# Nanobody replacements against a UpxY family transcription antiterminator

The target was a UpxY family transcription antiterminator from unclassified Bacteroidales, possibly a single domain of it.

Target sequence: MPLQLTDPSPEGLRWYALKVFYNRVVHVKALFEHEGIQTYVPVHTVEQLDTGRLVYVEKQLIPSLMFVRCEQKWLVDFKQRHNEDFMYYADPERKTPGPIRDEEMRSFILVTSAEAGRNVKYFGADAPEYHTGDRVRVIDGIYKGAEGYIKRIKKDRKLIVAVTGVAVVAVSYIHPEFLEKI

Starting nanobody, numbered sequentially along the chain: QVQLVESGGGLVQAGGSLRLSCAASGRTSILITMGWFRQAPGKERESVAAIQLITGSTHYADSVKGRFTISRDNSKNTVYLQMNSLKPEDTAVYYCAASTGPGLQLSEREVYWGQGTQVTVSS

Backbone model:
């Protein structure tokens, strides 16, 4: 069983999603880190030819998207000081930063960070309805502990993992023996 | 900034065990991944084990799988390397490393490093 997320200290820390303007994720990540804030940026490794050499380069898996773990009120105040740099994904009813469920964030990090994101595709505007699939937990393998939905996309079985209202990704090559219906 | 301090190294007979500790201090809240590297005399530094602090996911070099276990205590900002069934080829300086990125394959660049602790395994 994978270990749990880092305990909050101080009380009230939650994950929030950001849309970073001009895709300046490296810059905005540094702004938050200077304040001591934990960040997560989904990346994948791609192969590139550079002057005849094969090199591996990290690129953002989902453009302009990053996550931060902080207090909600602090994020509102920080946004006001940096309104040229990013916006947060808001709670649709309250217009304040929308907190991400810990279970969703943990599953998202598990699948997007494993093997440098090689088996993960994100969905833009064409995201499928994923709630119609079976809800499952991964009980073995590199994604052990992740929760999501099983759905067939173009005849292939995919594990769908989502941060509600923010991002939907599909994970390929899931062994059915590693899945438990929940 | 972030400082890493290793402890627990020493001299041990082949087949024995040691437990290394790495305590992180400073701006530890920005860290995502921690792990261990080692460097034997005349050899390149190599990755040994890593743990992602958020999910608990781990990675091990093939040469240590089944013998070494990495674990964490987030309340103490500390990671541990339990080294069992030690062999003379495990003799090296062991370095703690930490990163703000999620990759379990830690790059030797862009990580915070500890000072290292000597592990010597005798026949």
């Amino acid at each position: 069983m994978p270990l749990q997320l880092t305990d909050p200290s101080p009380e009230g820390l939650r994950w929030y999603a950001l849309k970073v303007f001009y895709n300046r994720v490296v810059h905005v990540k540094a702004l938050f880190e200077h304040e001591g804030i934990q960040t997560y940026v989904p990346v994948h490794t791609v192969e590139q030819l550079d002057t005849g050499r094969l090199v591996y380069v990290e690129k953002q898996l989902i453009p302009s998207l990053m996550f931060v773990r902080c207090e909600q009120k602090w994020l509102v105040d920080f946004k006001q000081r940096h309104n040229e740099d990013f916006m947060y994904y808001a709670d649709p009813e309250r217009k304040t930063p929308g907190p991400i469920r810990d279970e969703e964030m943990r599953s998202f990090i598990l699948v997007t960070s494993a093997e440098a994101g090689r088996n993960v595709k994100y969905f833009g505007a064409d995201a499928p309805e994923y709630h119609t699939g079976d809800r499952v937990r991964v009980i073995d393998g590199i994604y052990k502990g992740a929760e999501g939905y099983i759905k067939r996309i173009k005849k292939d079985r995919k594990l769908i993992v989502a941060v509600t209202g923010v991002a939907v990704v599909a994970v390929s090559y899931i062994h059915p023996e590693f899945l438990e219906k929940i | 900034q972030v400082q890493l301090v290793e402890s627990g190294g020493g001299l041990v007979q082949a087949g024995g065990s040691l437990r290394l500790s790495c305590a992180a201090s400073g701006r530890t809240s920005i860290l995502i991944t921690m792990g261990w590297f080692r460097q034997a005399p005349g050899k390149e530094r190599e990755s040994v084990a890593a743990i992602q602090l958020i999910t608990g996911s781990t990675h091990y070099a093939d040469s240590v799988k089944g013998r070494f276990t990495i674990s964490r205590d987030n309340s103490k900002n500390t990671v541990y390397l339990q080294m069992n069934s030690l062999k003379p080829e495990d003799t090296a300086v062991y370095y703690c490393a930490a990163s703000t990125g999620p990759g379990l394959q830690l790059s030797e660049r862009e990580v915070y490093w500890g000072q290292g602790t000597q592990v010597t395994v005798s026949s």

Every structure and every verdict on binding here came from computation, not experiment.

## I30R + T100S

In the nanobody's CDR1, I30 lay against target E33 and G36. T100, in CDR3, also touched E33 and hydrogen-bonded through its backbone to target K29. Replacing both was predicted to weaken binding. The nanobody docked differently, with R30 grazing target N23 and S64 and S100 making a backbone-to-backbone hydrogen bond with target Y22. Losing both contacts with E33 may have loosened the original arrangement.

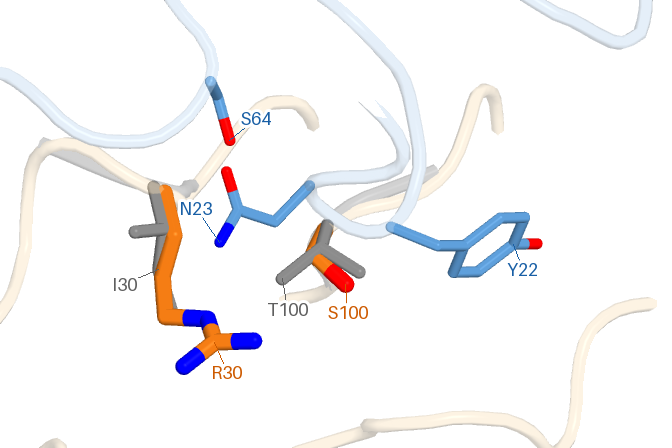
I30R + T100S with target Y22, N23 and S64, the old binder laid onto the new pose; in close-ups, old side chains are gray, new ones orange and target residues blue. In every panel, a dashed line is a polar contact in that particular model; the discussion ignores those that don't recur across predictions.

## R27N + I54E

R27 of CDR1 hydrogen-bonded to the backbone of target E33 and H34 and rested against H34. I54 of CDR2 sat among target L5, W15, Q38 and I109. This mutant was predicted to destabilize the complex severely, and it could not be placed reliably. Asparagine probably lacked arginine's reach, while glutamate brought a charge to a largely nonpolar patch.

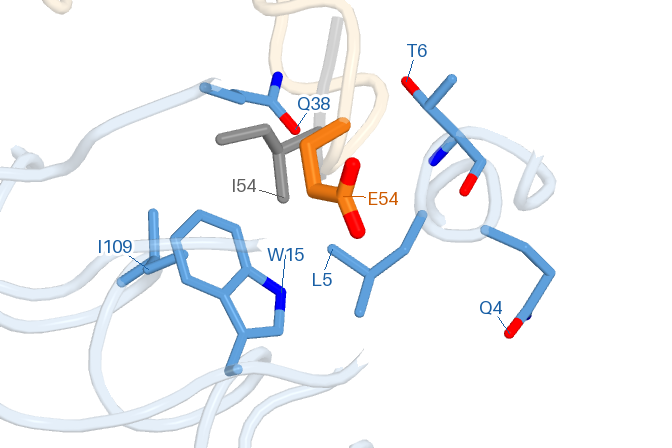
I54E laid onto the earlier pose, near target L5, W15, Q38 and I109.

## R27M + S57N + P102R

Here R27 gave up its hydrogen bonds, along with changes to CDR2 S57, which brushed target L110, and CDR3 P102, which leaned on target Y40. Together the replacements were expected to hurt badly. No trustworthy binding mode emerged. Methionine cannot donate side-chain hydrogen bonds, and removing proline may have slackened CDR3.

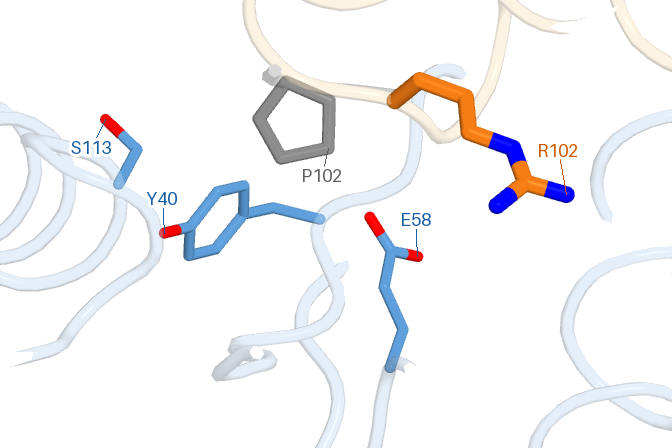
P102R laid onto the earlier pose, near target Y40, E58 and S113.

## I32L + G56S + T100V

CDR1 I32 touched target Q38, CDR2 G56 had no lasting partner, and T100 met target K29 and E33. Conservative as the replacements looked, they were predicted to weaken binding greatly, leaving the docking uncertain. Altered branching at 32, reduced backbone freedom at 56 or the missing hydroxyl at 100 could each have contributed.

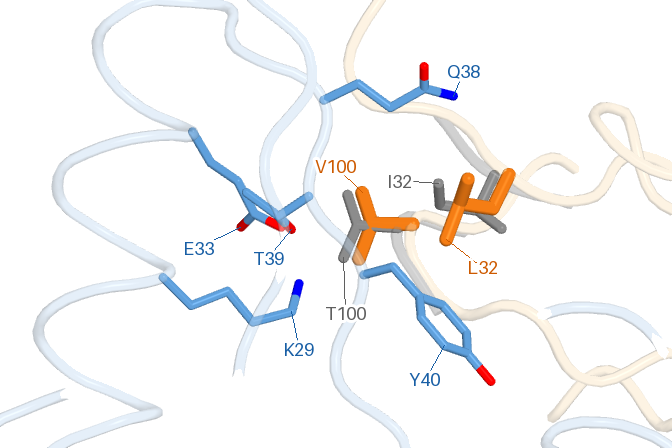
I32L + T100V with target K29, E33, Q38 and Y40.

## S29P + L31P

In CDR1, S29 hydrogen-bonded to the backbone of target G36, and the backbone of L31 bonded to target Q38. The double proline was predicted to destabilize the complex heavily. In a shifted pose, P29 met target E33, P31 met target L3 and the nanobody's I32 reached target Y40, but R27 lost its hold on E33 and H34. Proline has neither a hydroxyl nor a backbone NH, which likely helped unravel the loop's hydrogen bonding.

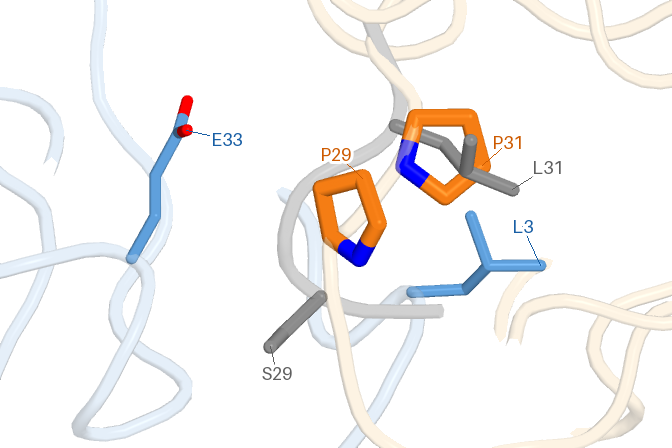
S29P + L31P with target L3 and E33, the old binder laid onto the new pose.

## I54Y + T100I

These replacements enlarged I54, in the patch around target W15, and T100, beside target K29 and E33. A large loss of binding strength was predicted, with no dependable pose. Tyrosine's hydroxyl may have been awkward to bury, or isoleucine may have suited the charged neighbors poorly; the pair did not separate these possibilities.

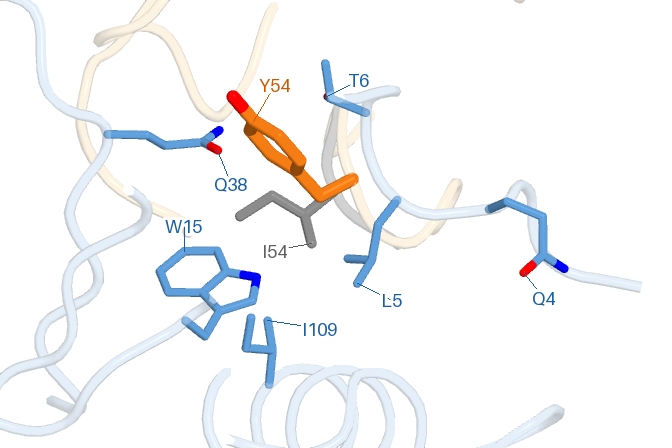
I54Y laid onto the earlier pose, near target L5, W15, Q38 and I109.

## S29H + I54H + S57R

This mutant altered the S29 bond to target G36, the I54 contacts around target W15 and the light touch of S57 on target L110. It was expected to hurt. The nanobody adopted another orientation, in which the H29 backbone bonded to target R106, H54 lay on target L110 and bonded to target S113, and R57 skimmed S113. These contacts apparently did not compensate for the original ones.

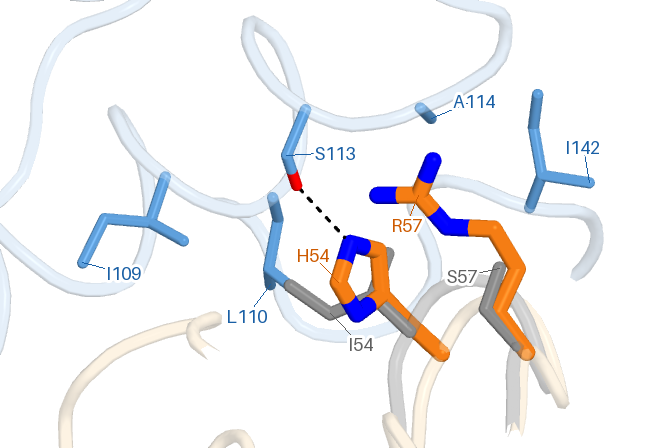
I54H + S57R with target I109, L110 and S113, the old binder laid onto the new pose.

## R27F + I30Y + P102V

R27 and I30 covered target E33, H34 and G36, while P102 rested on target Y40. Two aromatics and a valine in their place were predicted to weaken binding drastically. The model settled on no convincing arrangement. Rings in CDR1 may have crowded the end of the target helix, and phenylalanine could not supply arginine's hydrogen bonds.

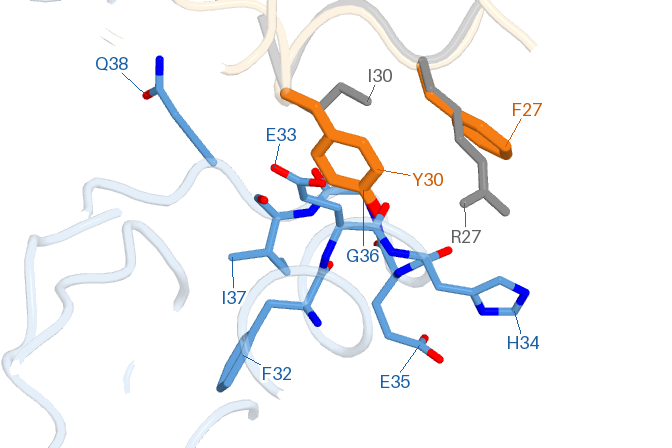
R27F + I30Y laid onto the earlier pose, near target E33, H34, G36 and Q38.

## I54T

I54 alone was changed, at its contact with target L5, W15, Q38 and I109. That was enough for a predicted severe destabilization of the complex, and the placement became unreliable. Threonine keeps isoleucine's branching but is smaller and more polar, suggesting that this patch needed nonpolar bulk.

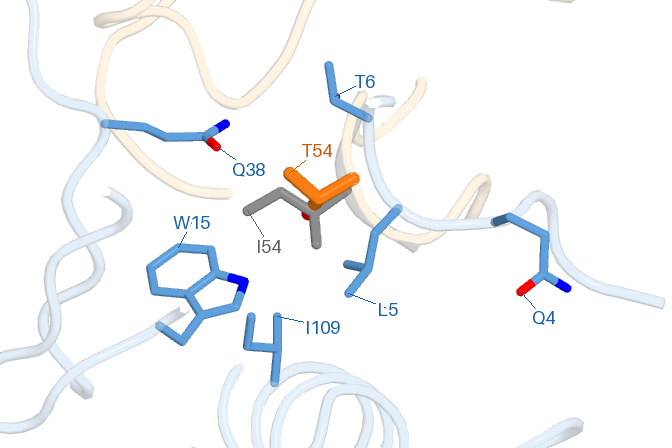
I54T laid onto the earlier pose, near target L5, W15, Q38 and I109.

## R27N + I30P

Both replacements fell in CDR1, where R27 held target E33 and H34 and I30 touched target E33 and G36. The mutant was expected to hurt a great deal. No clear pose survived, perhaps because a shorter side chain at 27 and a constrained backbone at 30 disturbed the same stretch of interface.

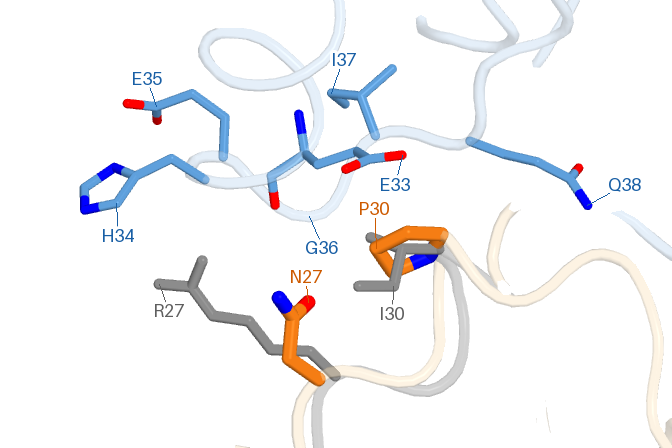
R27N + I30P laid onto the earlier pose, near target E33, H34 and G36.

## S29H

S29, hydrogen-bonded to the backbone of target G36, was now replaced on its own. Histidine was predicted to weaken binding sharply, and the docking could not be trusted. Taken with the proline mutant, this suggested that a small hydroxyl-bearing side chain best fitted so close to the target backbone.

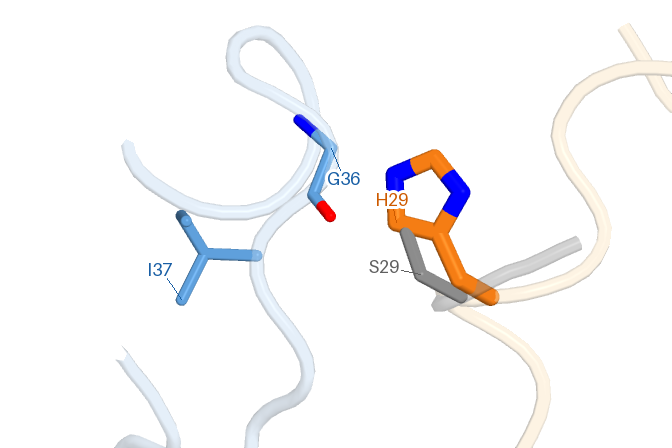
S29H with target G36 and I37.

## T55G

T55 of CDR2 lay against I109 and L110 on a target helix. Removing its side chain was predicted to destabilize the complex greatly. The nanobody bound elsewhere, with G55 only glancing off target M87. Threonine probably both covered the nonpolar helix face and steadied its own loop.

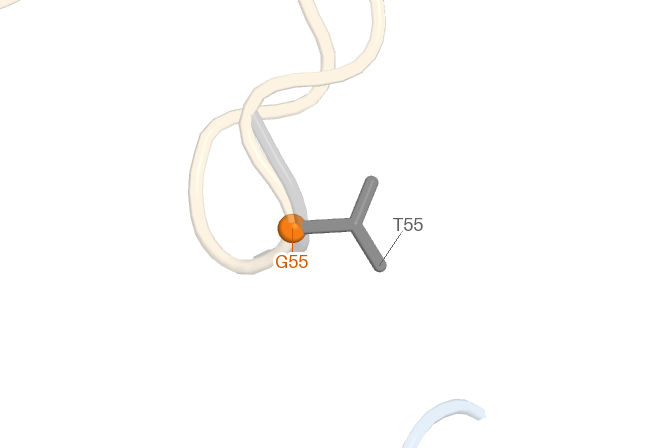
T55G, the old binder laid onto the new pose, with no target residue close enough to draw.

## I30L + L31M

I30 touched target E33 and G36, and L31 bonded to target Q38 through its backbone. Although both positions stayed hydrophobic, the exchange was expected to hurt severely. No credible pose was found. Methionine could in principle keep the backbone bond, so the contacts did not readily explain the result.

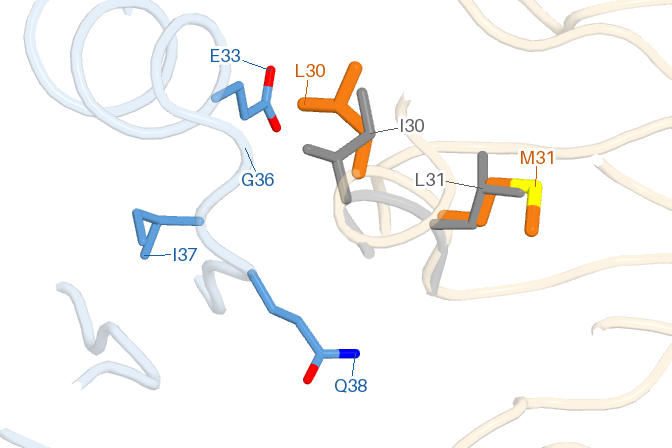
I30L + L31M laid onto the earlier pose, near target E33, G36 and Q38.

## S57F

S57 made only a fleeting contact with target L110. Phenylalanine there was predicted to weaken binding by a wide margin, with the nanobody's position left unresolved. So slight a contact hardly accounted for this, though the ring may have lacked room.

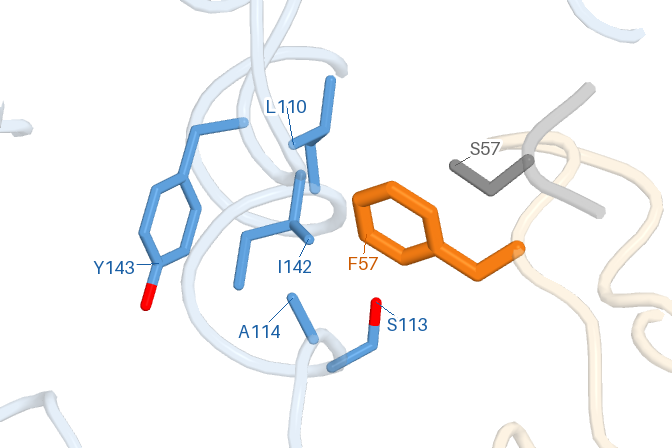
S57F with target L110, S113, I142 and Y143.

## G56D

G56 sat in CDR2 without a persistent target contact. Aspartate was predicted to stabilize the complex, and this mutant displaced the starting design as the running best. D56 found no steady partner either; the pose shifted, and framework R72 lost its contact with target L3. The contacts did not explain the gain, which may have come from the loop's conformation.

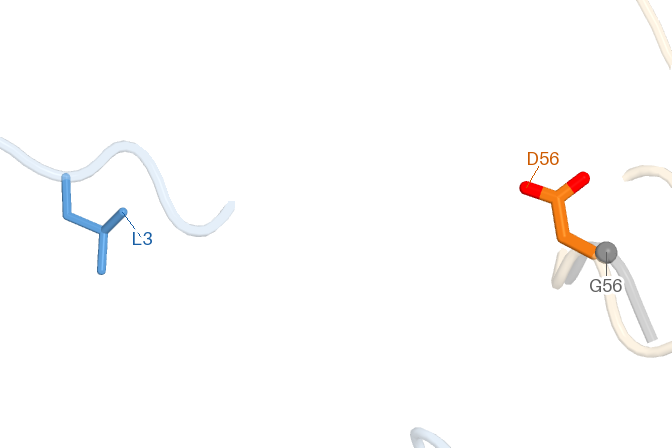
G56D with target L3.

## I32F + G103R + Q105R

On the G56D background, I32 touched target Q38, while G103 and Q105 in CDR3 had no consistent partners. The three replacements were predicted to strengthen binding and were carried forward together.

F32 kept target Q38 and added Y40 and I109. Both new arginines formed salt bridges with target E58 and E115, and R103 also lay against E115 and hydrogen-bonded to the backbone of target S113. As the pose shifted, the nanobody's T55 gained target R106, its I54 lost target I109, and its E108 came near the like-charged target E58. Broader packing and complementary charge plausibly outweighed those costs, though no replacement could be credited alone.

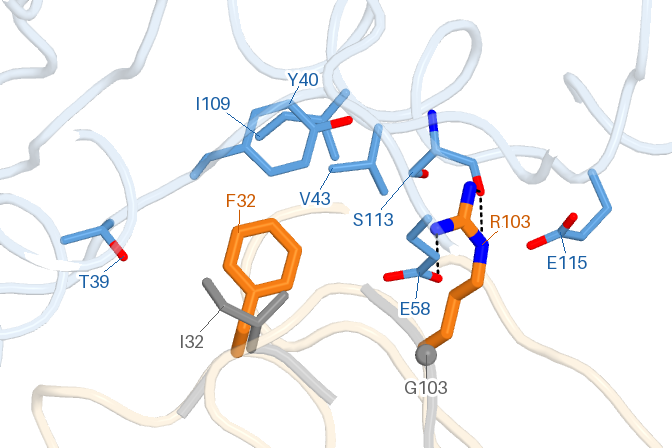
I32F + G103R with target Y40, E58, I109, S113 and E115.

## P102L + R103Q

In the running best, P102 rested on target Y40 and S113, and R103 engaged target E58, S113 and E115. Against that design, this mutant was expected to hurt badly, and it had no reliable pose. Glutamine gave up the salt bridges, but leucine also removed proline's rigidity, so charge was not necessarily the cause.

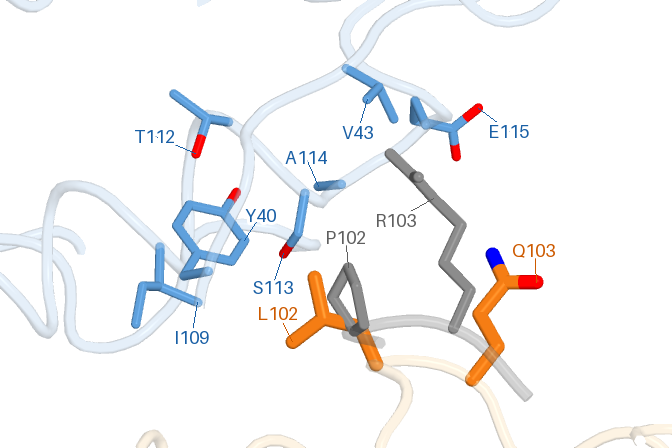
P102L + R103Q with target Y40, S113 and E115.

## I54F + R103H

I54 now touched target W15 and Q38, and R103 still paired with target E58 and E115. This combination was predicted to stabilize the complex further and became the running best.

F54 spread across target W15, D102, M105, R106 and I109. H103 lost the salt bridges but hydrogen-bonded to target E115 and the S113 backbone and stayed against E115, while the nanobody's R105 still paired with both glutamates. The nonpolar ring probably filled its site more completely, although the two replacements were not tested separately. The earlier tyrosine had carried an extra hydroxyl, in a different background and alongside T100I.

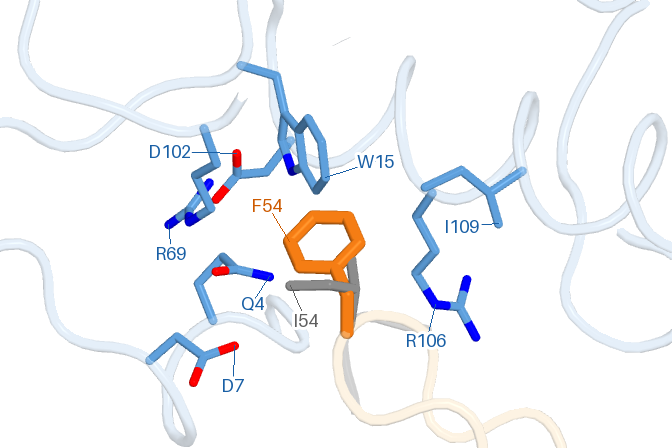
I54F with target W15, D102, R106 and I109.

## What this target wants from a binder

The best design overall carried I32F + I54F + G56D + G103H + Q105R. It had a confidently modelled interface and was predicted to bind far more strongly than the start.

Final nanobody: QVQLVESGGGLVQAGGSLRLSCAASGRTSILFTMGWFRQAPGKERESVAAIQLFTDSTHYADSVKGRFTISRDNSKNTVYLQMNSLKPEDTAVYYCAASTGPHLRLSEREVYWGQGTQVTVSS

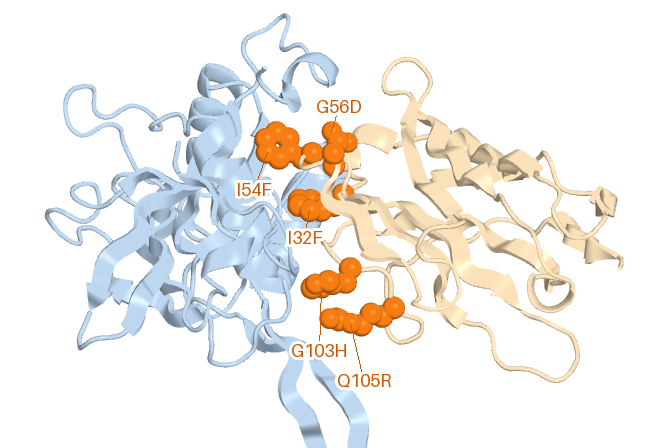
The whole final complex, target pale blue and binder pale orange, with side chains that differ from the start as orange spheres.

The predictions favored keeping CDR1's fit to target E33 through Q38: a long hydrogen-bond donor at R27, a small hydroxyl at S29, branched packing at I30 and the backbone bond from L31. They also favored nonpolar surface against the target's W15, Y40 and I109 region, supplied by F32, F54 and T55. The nanobody's Q52 retained its hydrogen bond to target S113, and D56 was preferred to glycine without a steady contact.

In CDR3, the favored design kept T100 bonded to target K29 and E33, and P102 against target Y40 and S113. It offered the acidic target E58 and E115 a positive charge at 105, with a hydrogen-bonding side chain at 103 that did not need to be arginine. The nanobody's E108 and E110 remained near target E58 and E33, respectively, and relieving those like charges was untested.

The clearest things to avoid, from single replacements, were histidine at 29, a smaller polar residue at 54, glycine at 55 and a bulky ring at 57. Prolines in CDR1 and changes at 27, 30, 100 or 102 were also predicted to weaken binding, but only ever appeared in combinations.